# Nanobody variants against a putative pre-16S rRNA nuclease

The target was a putative pre-16S rRNA nuclease from a Gammaproteobacteria bacterium.

Target sequence: MSSKVIIAFDFGLKHIGMAIGQEITSTAQTFHSLQANNGEPDWNILDILIKEWKPRLFVVGNPLNMDGSDSEMKKKSDKFSNLINRRYNIPVELIDERLTTREAKDRLRSAKDNLISVSADTHQISAQIILESWFSENR

Starting nanobody, numbered sequentially along the chain: EVQLVESGGGLVQPGGSLTLSCAASGFTFSDFVMAWYRQAPGKKRELVAYISQDGSTAYMKSVKGRFTISRDNAKNSVYLQMNSLRAEDTAVYYCAAMDPPTFGQYWGQGTLVTVSS

Backbone model:
């Protein structure tokens, strides 16, 4: 039975947010937040996560400027995408993330307004939104 | 109901050791991936150590060689042996359980570790 797992990333220089989802159900959940050093993740941690969960696809947020042009962050995000593709031999797809940070903050605010304790941070929620967007585009 | 209860935190001097324990209930423990996370004041929660169902382990770079994660499936427990403790290891440590089929994530309430002279 083929893997139906997809892992999404919200790339950042200090933190990389992760989400995980099942393709069959088109569901996404927050996963982990990795420390990064100038965009480089802790590869020891990421290696065992990929071995355990065996995703078939990586989805990475594409940090464009609001007008659709390339941002400064995009170069570093593309380097990250190339590194994970080469290291794990898993394809990478990009998803426009221009509005994900606002939505992530709205979700976290809503949880706090309803007195719900949450363990996920904004980066993990942004990665979840990125993966949800991918599912929405690939139905 | 899934419950994870951490214990073993406390105040320790630099260079000292502590063993954290996490007792689990409400699920089939051997089917879950287990992990320890920590959160220092003003910082994001970070993965410290990870142990899969088959016993494979991984550690964040700054603790590798000093910390050891282990599990005892007969006792539904996961442990973190922390040696050569440093001030930067000061944090609340959380036990986490993840159910691979559902991606369900469950957390304990945390146990405080303070490394100070």
């Amino acid at each position: 039975m083929s893997s139906k797992v997809i892992i999404a990333f919200d790339f950042g220089l200090k933190h990389i947010g992760m989400a995980i989802g099942q393709e069959i159900t088109s569901t996404a959940q927050t996963f982990h937040s990795l420390q990064a050093n100038n965009g480089e993740p802790d590869w020891n941690i990421l290696d065992i996560l990929i071995k355990e969960w065996k995703p078939r696809l990586f989805v990475v947020g594409n940090p464009l400027n609001m007008d659709g042009s390339d941002s400064e962050m995009k170069k570093k995000s593309d380097k990250f995408s190339n590194l994970i593709n080469r290291r794990y031999n898993i394809p990478v797809e990009l998803i426009d993330e221009r509005l994900t940070t606002r939505e992530a903050k709205d979700r976290l605010r809503s949880a706090k307004d309803n007195l719900i304790s949450v363990s996920a941070d904004t980066h993990q929620i942004s990665a979840q939104i990125i993966l949800e967007s991918w599912f929405s585009e690939n139905r | 109901e899934v419950q994870l209860v951490e214990s073993g935190g406390g105040l320790v001097q630099p260079g000292g050791s502590l063993t954290l324990s996490c007792a689990a209930s409400g699920f089939t423990f051997s089917d879950f991936v287990m992990a320890w996370y920590r959160q220092a004041p003003g910082k994001k929660r970070e993965l410290v150590a990870y142990i899969s169902q088959d016993g494979s382990t991984a550690y964040m770079k700054s603790v590798k060689g000093r910390f050891t994660i282990s599990r005892d499936n007969a006792k539904n427990s996961v442990y973190l042996q922390m040696n050569s403790l440093r001030a930067e290891d000061t944090a609340v440590y959380y036990c986490a359980a993840m159910d691979p089929p559902t991606f369900g994530q469950y957390w304990g309430q945390g146990t405080l570790v303070t490394v100070s002279s």

All structures and effects on binding described here were predicted by computation, and none was measured in the laboratory.

## 1. Y59W

Y59 in the binder's CDR2, which only grazed target D42, N44 and I45, became tryptophan. Predicted affinity was essentially unchanged, and the starting design remained the parent. W59 stayed at the fringe of target D42 and I45, apparently too peripheral for a larger ring to matter. New packing of binder Y50 on target H32 and binder M60 on target Q35 brought no evident benefit.

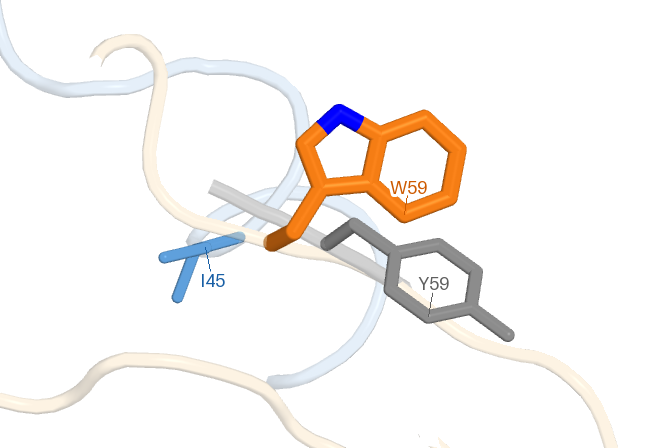
Y59W beside target I45, with the old side chain in gray, the new one in orange and the target in blue. The close-ups each come from a single predicted structure, whose polar contacts are dashed; a bond that most other predictions lack is treated as absent in the text.

## 2. Q105D

Aspartate replaced Q105 in CDR3, which hydrogen-bonded to the backbone of target T30 and F31. The edit was predicted to destabilize the complex and was dropped. No reliable binding pose emerged. Glutamine can donate hydrogen bonds to backbone carbonyls, whereas the shorter, negatively charged aspartate cannot, which may explain the loss.

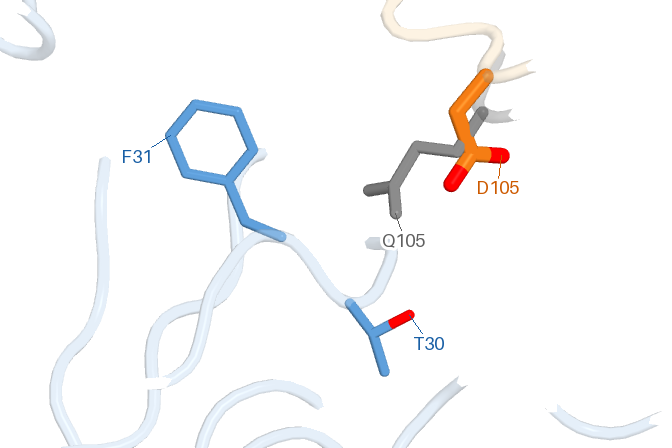
Q105D with target T30 and F31.

## 3. A58G

A58 in CDR2 rested its methyl group on target I48 and was changed to glycine. This variant was predicted to bind more weakly, so the parent stood. Its placement on the target was uncertain. Removing the methyl probably cost a small hydrophobic contact and may also have loosened the binder's backbone.

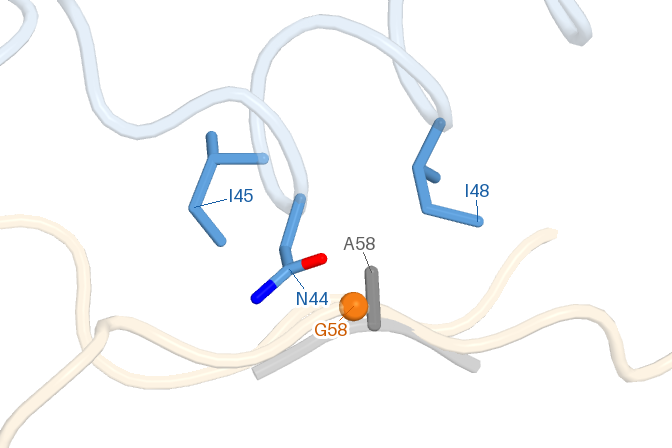
A58G near target N44, I45 and I48.

## 4. F103L

Leucine replaced F103 in CDR3, whose ring lay against target V5, I20, G21, Q22 and W53. Predicted affinity increased, and the variant became the parent. L103 gave up target V5, kept the other contacts and gained a backbone hydrogen bond to target Q29. The smaller hydrophobic side chain may have let the loop settle closer to the target's strands while still covering this largely nonpolar patch.

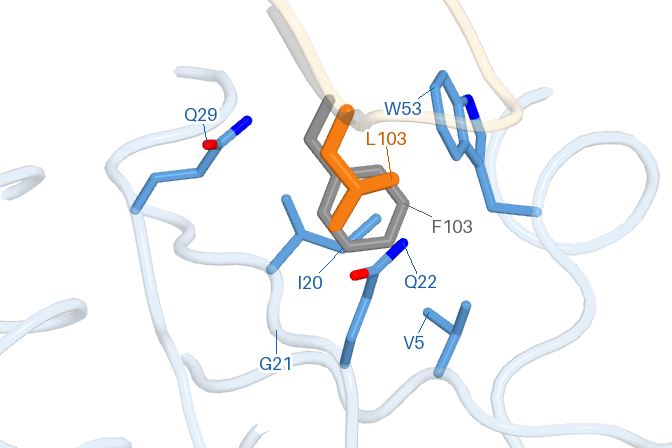
F103L among target V5, I20, G21, Q22, Q29 and W53.

## 5. S52Y

Binder S52 in CDR2, in marginal contact with target E52, became tyrosine. The edit was expected to reduce affinity sharply and was not kept. The complex could not be modelled with confidence. One plausible cause was a lack of room for an aromatic ring between CDR2 and the target helix.

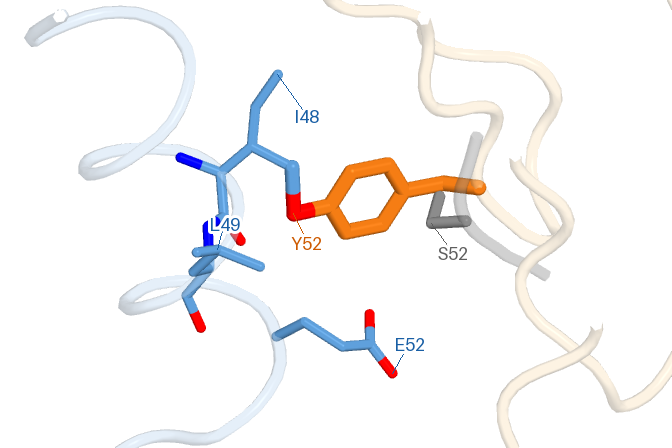
S52Y beside target I48, L49 and E52.

## 6. M98I and L103A

Two CDR3 residues changed together. M98, which touched target H32 and W53, became isoleucine. L103, which covered target I20, G21, Q22 and W53 and bonded through its backbone to target Q29, became alanine. Predicted affinity decreased greatly, and both edits were discarded. There was no dependable pose to inspect. Both changes could have thinned the packing around target W53, but their effects could not be separated.

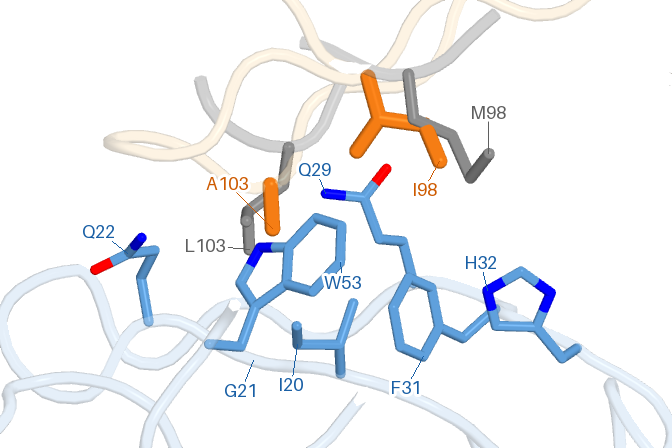
M98I and L103A with target I20, G21, Q22, Q29, F31, H32 and W53.

## 7. Y50D

Y50 in CDR2 lay against target I48 and L49 and hydrogen-bonded to target W53. With aspartate in its place, the binder was predicted to bind far more weakly, and the parent was retained. No convincing pose was found. Aspartate was probably too short to make the hydrogen bond, and its charge would be costly to bury against a hydrophobic helix face.

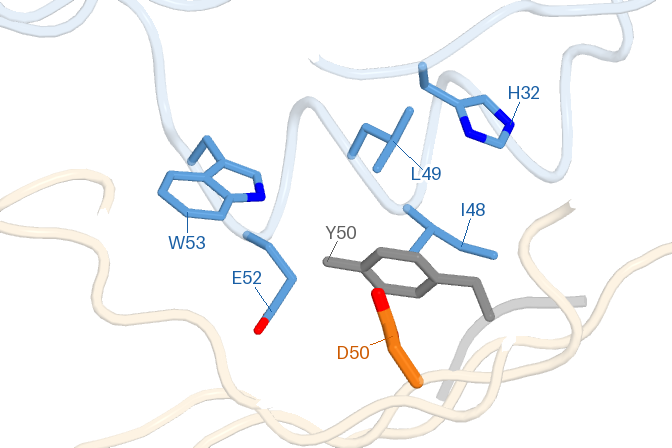
Y50D with target H32, I48, L49, E52 and W53.

## 8. V33A

V33 in CDR1, which pressed against target E52, was shortened to alanine. The edit was predicted to stabilize the complex and was carried forward with F103L. A33 hardly reached target E52, but other binder residues now engaged it: Y50 through packing and a hydrogen bond, and Q53 through a backbone hydrogen bond. Valine had probably kept the glutamate from these polar partners, so giving up one contact allowed better ones nearby.

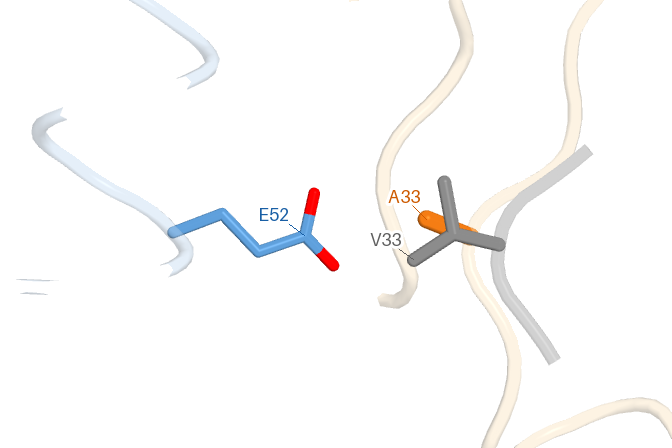
V33A beside target E52.

## 9. L103Y

Tyrosine replaced binder L103, which contacted target I20, G21, Q22 and W53 and made a backbone hydrogen bond to target Q29. A large decrease in predicted affinity followed, and leucine stayed. The variant had no trustworthy pose. Since phenylalanine had already fared worse than leucine, the site seemed to have limited room, and tyrosine would also have brought a hydroxyl into mostly nonpolar surroundings.

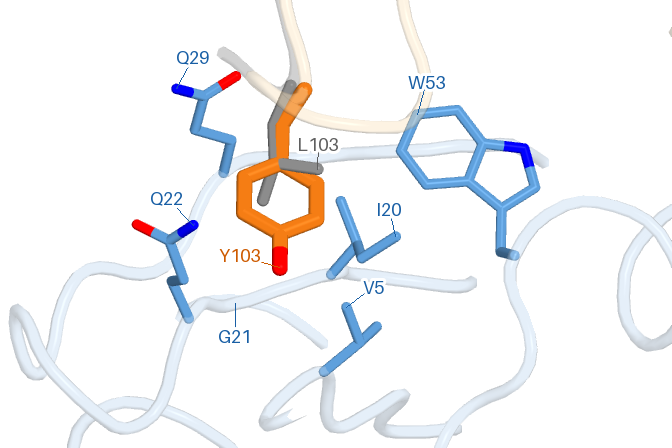
L103Y among target V5, I20, G21, Q22, Q29 and W53.

## 10. Y50K

Binder Y50, now touching target H32, I48, L49 and E52 and hydrogen-bonding to target E52 and W53, became lysine. This was predicted to destabilize the complex severely and was rejected. The binding geometry was unresolved. Lysine might in principle have paired with target E52, but both charges had now fared badly here, suggesting that the site depended on tyrosine's flat ring and hydroxyl.

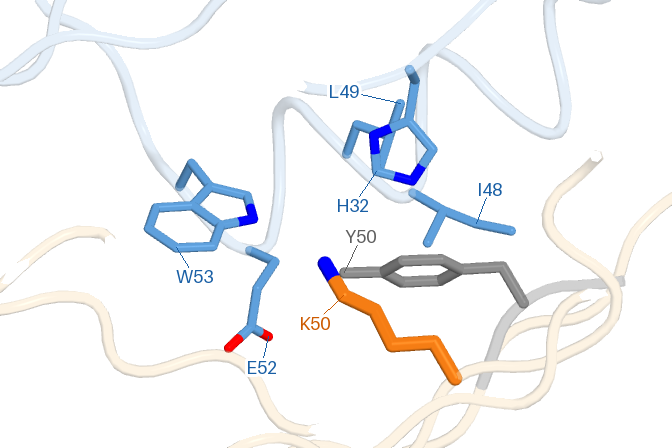
Y50K with target H32, I48, L49, E52 and W53.

## 11. T57Y

T57 in CDR2, which just brushed target I48, was changed to tyrosine. Predicted affinity decreased, leaving the parent in place. Y57 made no more of target I48 than threonine had. Meanwhile, target E52 lost its packing and hydrogen bond with binder Y50 and its bond to the backbone of binder Q53. The ring seemed to disturb the neighbouring CDR2 contacts without adding any of its own.

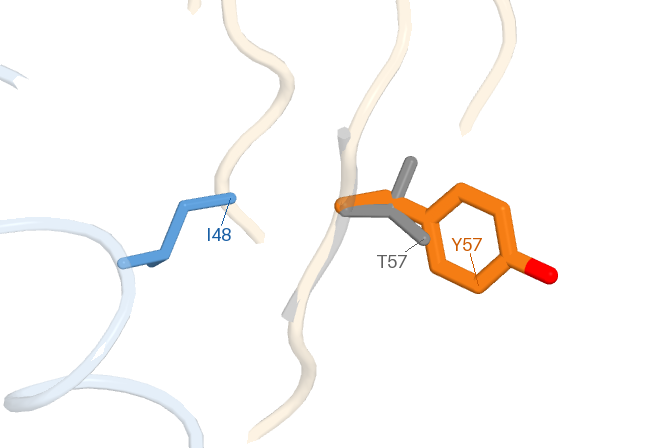
T57Y near target I48.

## 12. Y50D and T102N

Aspartate again replaced binder Y50, with its packing on target H32, I48, L49 and E52 and its hydrogen bonds to target E52 and W53. In CDR3, T102, which skimmed target Q22, became asparagine. The pair was expected to reduce affinity greatly and was set aside. No reliable complex emerged. Y50D alone had been very damaging in an earlier parent and probably sufficed here, leaving the effect of T102N unknown.

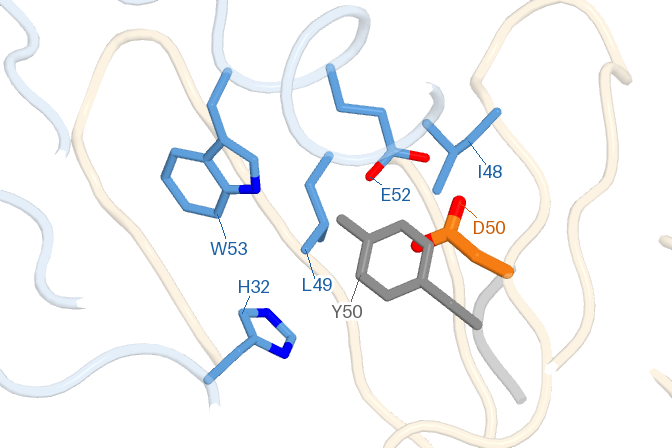
The Y50D edit among target H32, I48, L49, E52 and W53.

## 13. Y59N

Binder Y59, in faint contact with target D42 and I45, became asparagine. The variant was predicted to bind about as tightly as the parent and was not adopted. N59 grazed target D42, N44 and I45, and binder M60 gained packing on target Q35. With both a larger and a smaller replacement tolerated, this side chain appeared to contribute little.

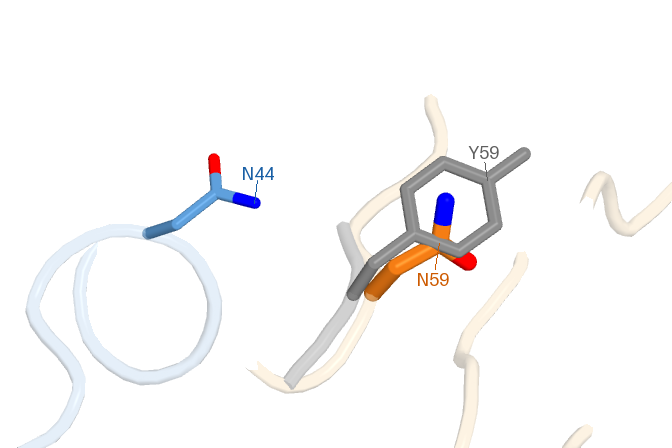
Y59N near target N44.

## 14. Q53R

Arginine replaced Q53 in CDR2, which held target E52 through a backbone hydrogen bond. The variant was predicted to bind more tightly and became the parent, retaining V33A and F103L. R53 preserved that bond, packed against target E52, hydrogen-bonded to its backbone and formed a salt bridge with its carboxylate. A long, positive side chain probably suited an acidic residue that CDR2 already held in position.

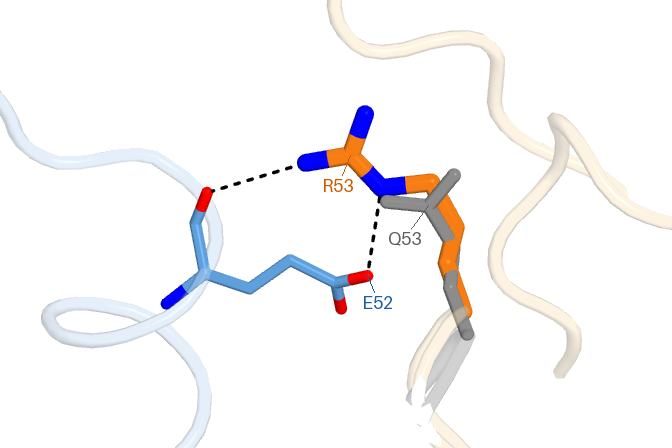
Q53R beside target E52.

## 15. A58Y

Binder A58, now resting on target I45 and I48, was enlarged to tyrosine. Predicted affinity held about level, so alanine was kept. Y58 packed against target D42 and I45 and hydrogen-bonded to that aspartate, but no longer lay on target I48. Elsewhere, binder K44 gained a hydrogen bond to target H15, and binder Y50 reached target I45. The added contacts did not explain the flat result, unless they merely offset the lost packing.

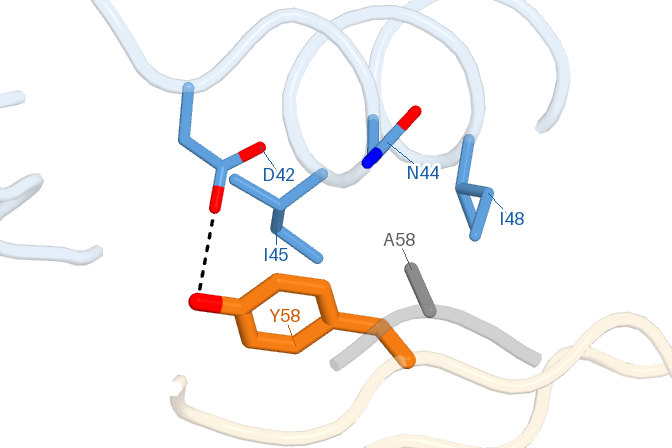
A58Y with target D42, N44, I45 and I48.

## 16. Y50E and Y59I

Glutamate replaced binder Y50, which lay on target I48, L49 and E52 and hydrogen-bonded to target E52 and W53. Isoleucine replaced binder Y59, which scarcely met target D42 and I45. Together they were predicted to destabilize the complex greatly, and neither was retained. The pose was uncertain. Earlier variants pointed to Y50E as the likelier cause, since it removed the ring and put a negative charge near target E52, although it was not tested alone.

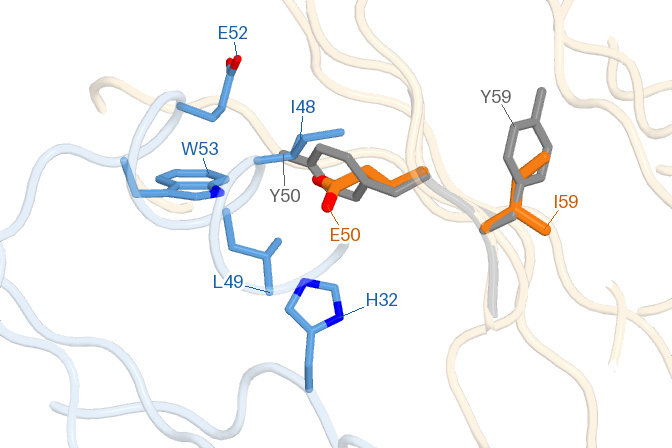
Y50E and Y59I with target H32, I48, L49, E52 and W53.

## 17. M98F and P101F

Two CDR3 residues became phenylalanine: M98, which leaned on target W53, and P101, whose backbone hydrogen-bonded to target Q22. The pair was expected to enhance affinity, and both edits entered the parent. F98 packed against target H32 and W53, and F101 kept the backbone bond, while binder Q105 lost a hydrogen bond to target Q29. Aromatic packing by F98 could have helped, as could a change in loop shape without proline, but neither edit could be credited alone.

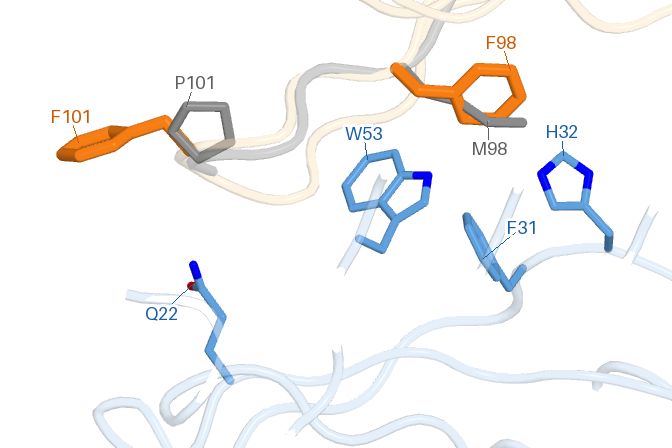
M98F and P101F with target Q22, F31, H32 and W53.

## 18. S52L

Binder S52, lightly touching target I48 and E52, became leucine. Predicted affinity decreased steeply, and the parent stood. L52 packed against target I48, K51 and E52, and binder S56 gained a hydrogen bond to target K51. However, target E52 lost its hydrogen bonds with binder Y50 and R53. As suspected for tyrosine at this position, extra bulk probably crowded the site, and the new packing did not make up for the broken polar network.

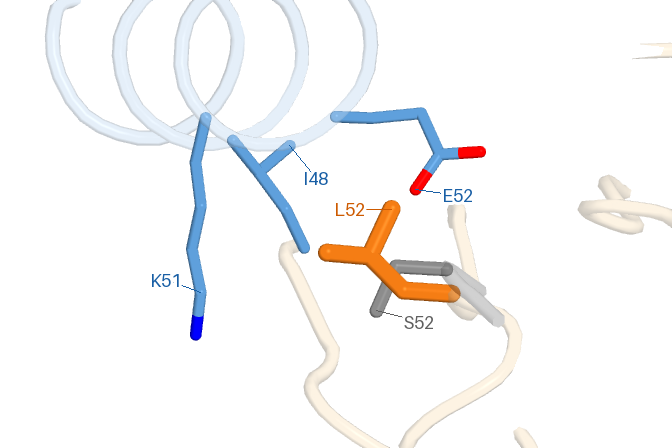
S52L beside target I48, K51 and E52.

## The final design

The best design was variant 17, carrying V33A, Q53R, M98F, P101F and F103L. It was predicted to bind far more tightly than the start, and its interface was modelled with confidence.

Final sequence: EVQLVESGGGLVQPGGSLTLSCAASGFTFSDFAMAWYRQAPGKKRELVAYISRDGSTAYMKSVKGRFTISRDNAKNSVYLQMNSLRAEDTAVYYCAAFDPFTLGQYWGQGTLVTVSS

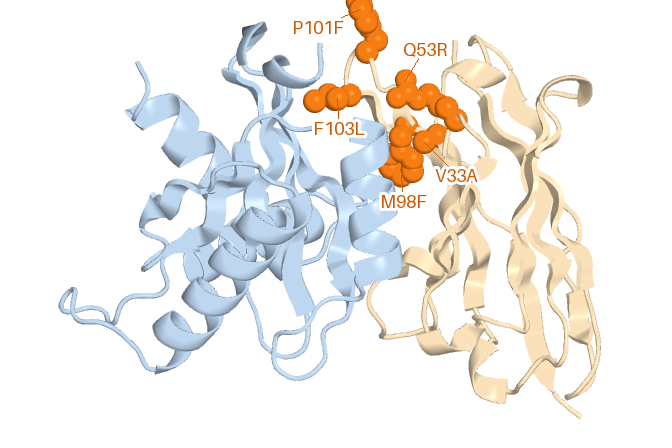
The whole final complex, with the target in pale blue, the binder in pale orange and the side chains that differ from the start as orange spheres.

## What the predictions favored

Along the target helix bearing I48, L49, E52 and W53, the predictions favored tyrosine at binder position 50, combining hydrophobic packing with hydrogen bonds. Target E52 was best served by arginine at binder position 53, with small residues at 33 and 52 apparently leaving room for the polar contacts. Binder position 58 accepted alanine or tyrosine but fared worse with glycine, while 59 tolerated both tryptophan and asparagine.

In CDR3, leucine at 103 suited the patch around target I20 and W53 better than either aromatic tried. Phenylalanines at binder positions 98 and 101 were favored as a pair, and glutamine at 105, bonded to the target backbone, was preferred to aspartate. Framework residues Y37 and E46 also hydrogen-bonded to target H32 and Q35, respectively, although their importance was not tested.

The predictions argued against a charge at binder position 50, bulk at 52 or 57, and tyrosine at 103. Extra contacts alone did not ensure higher predicted affinity, and edits that broke the hydrogen bonds around target E52 lowered it.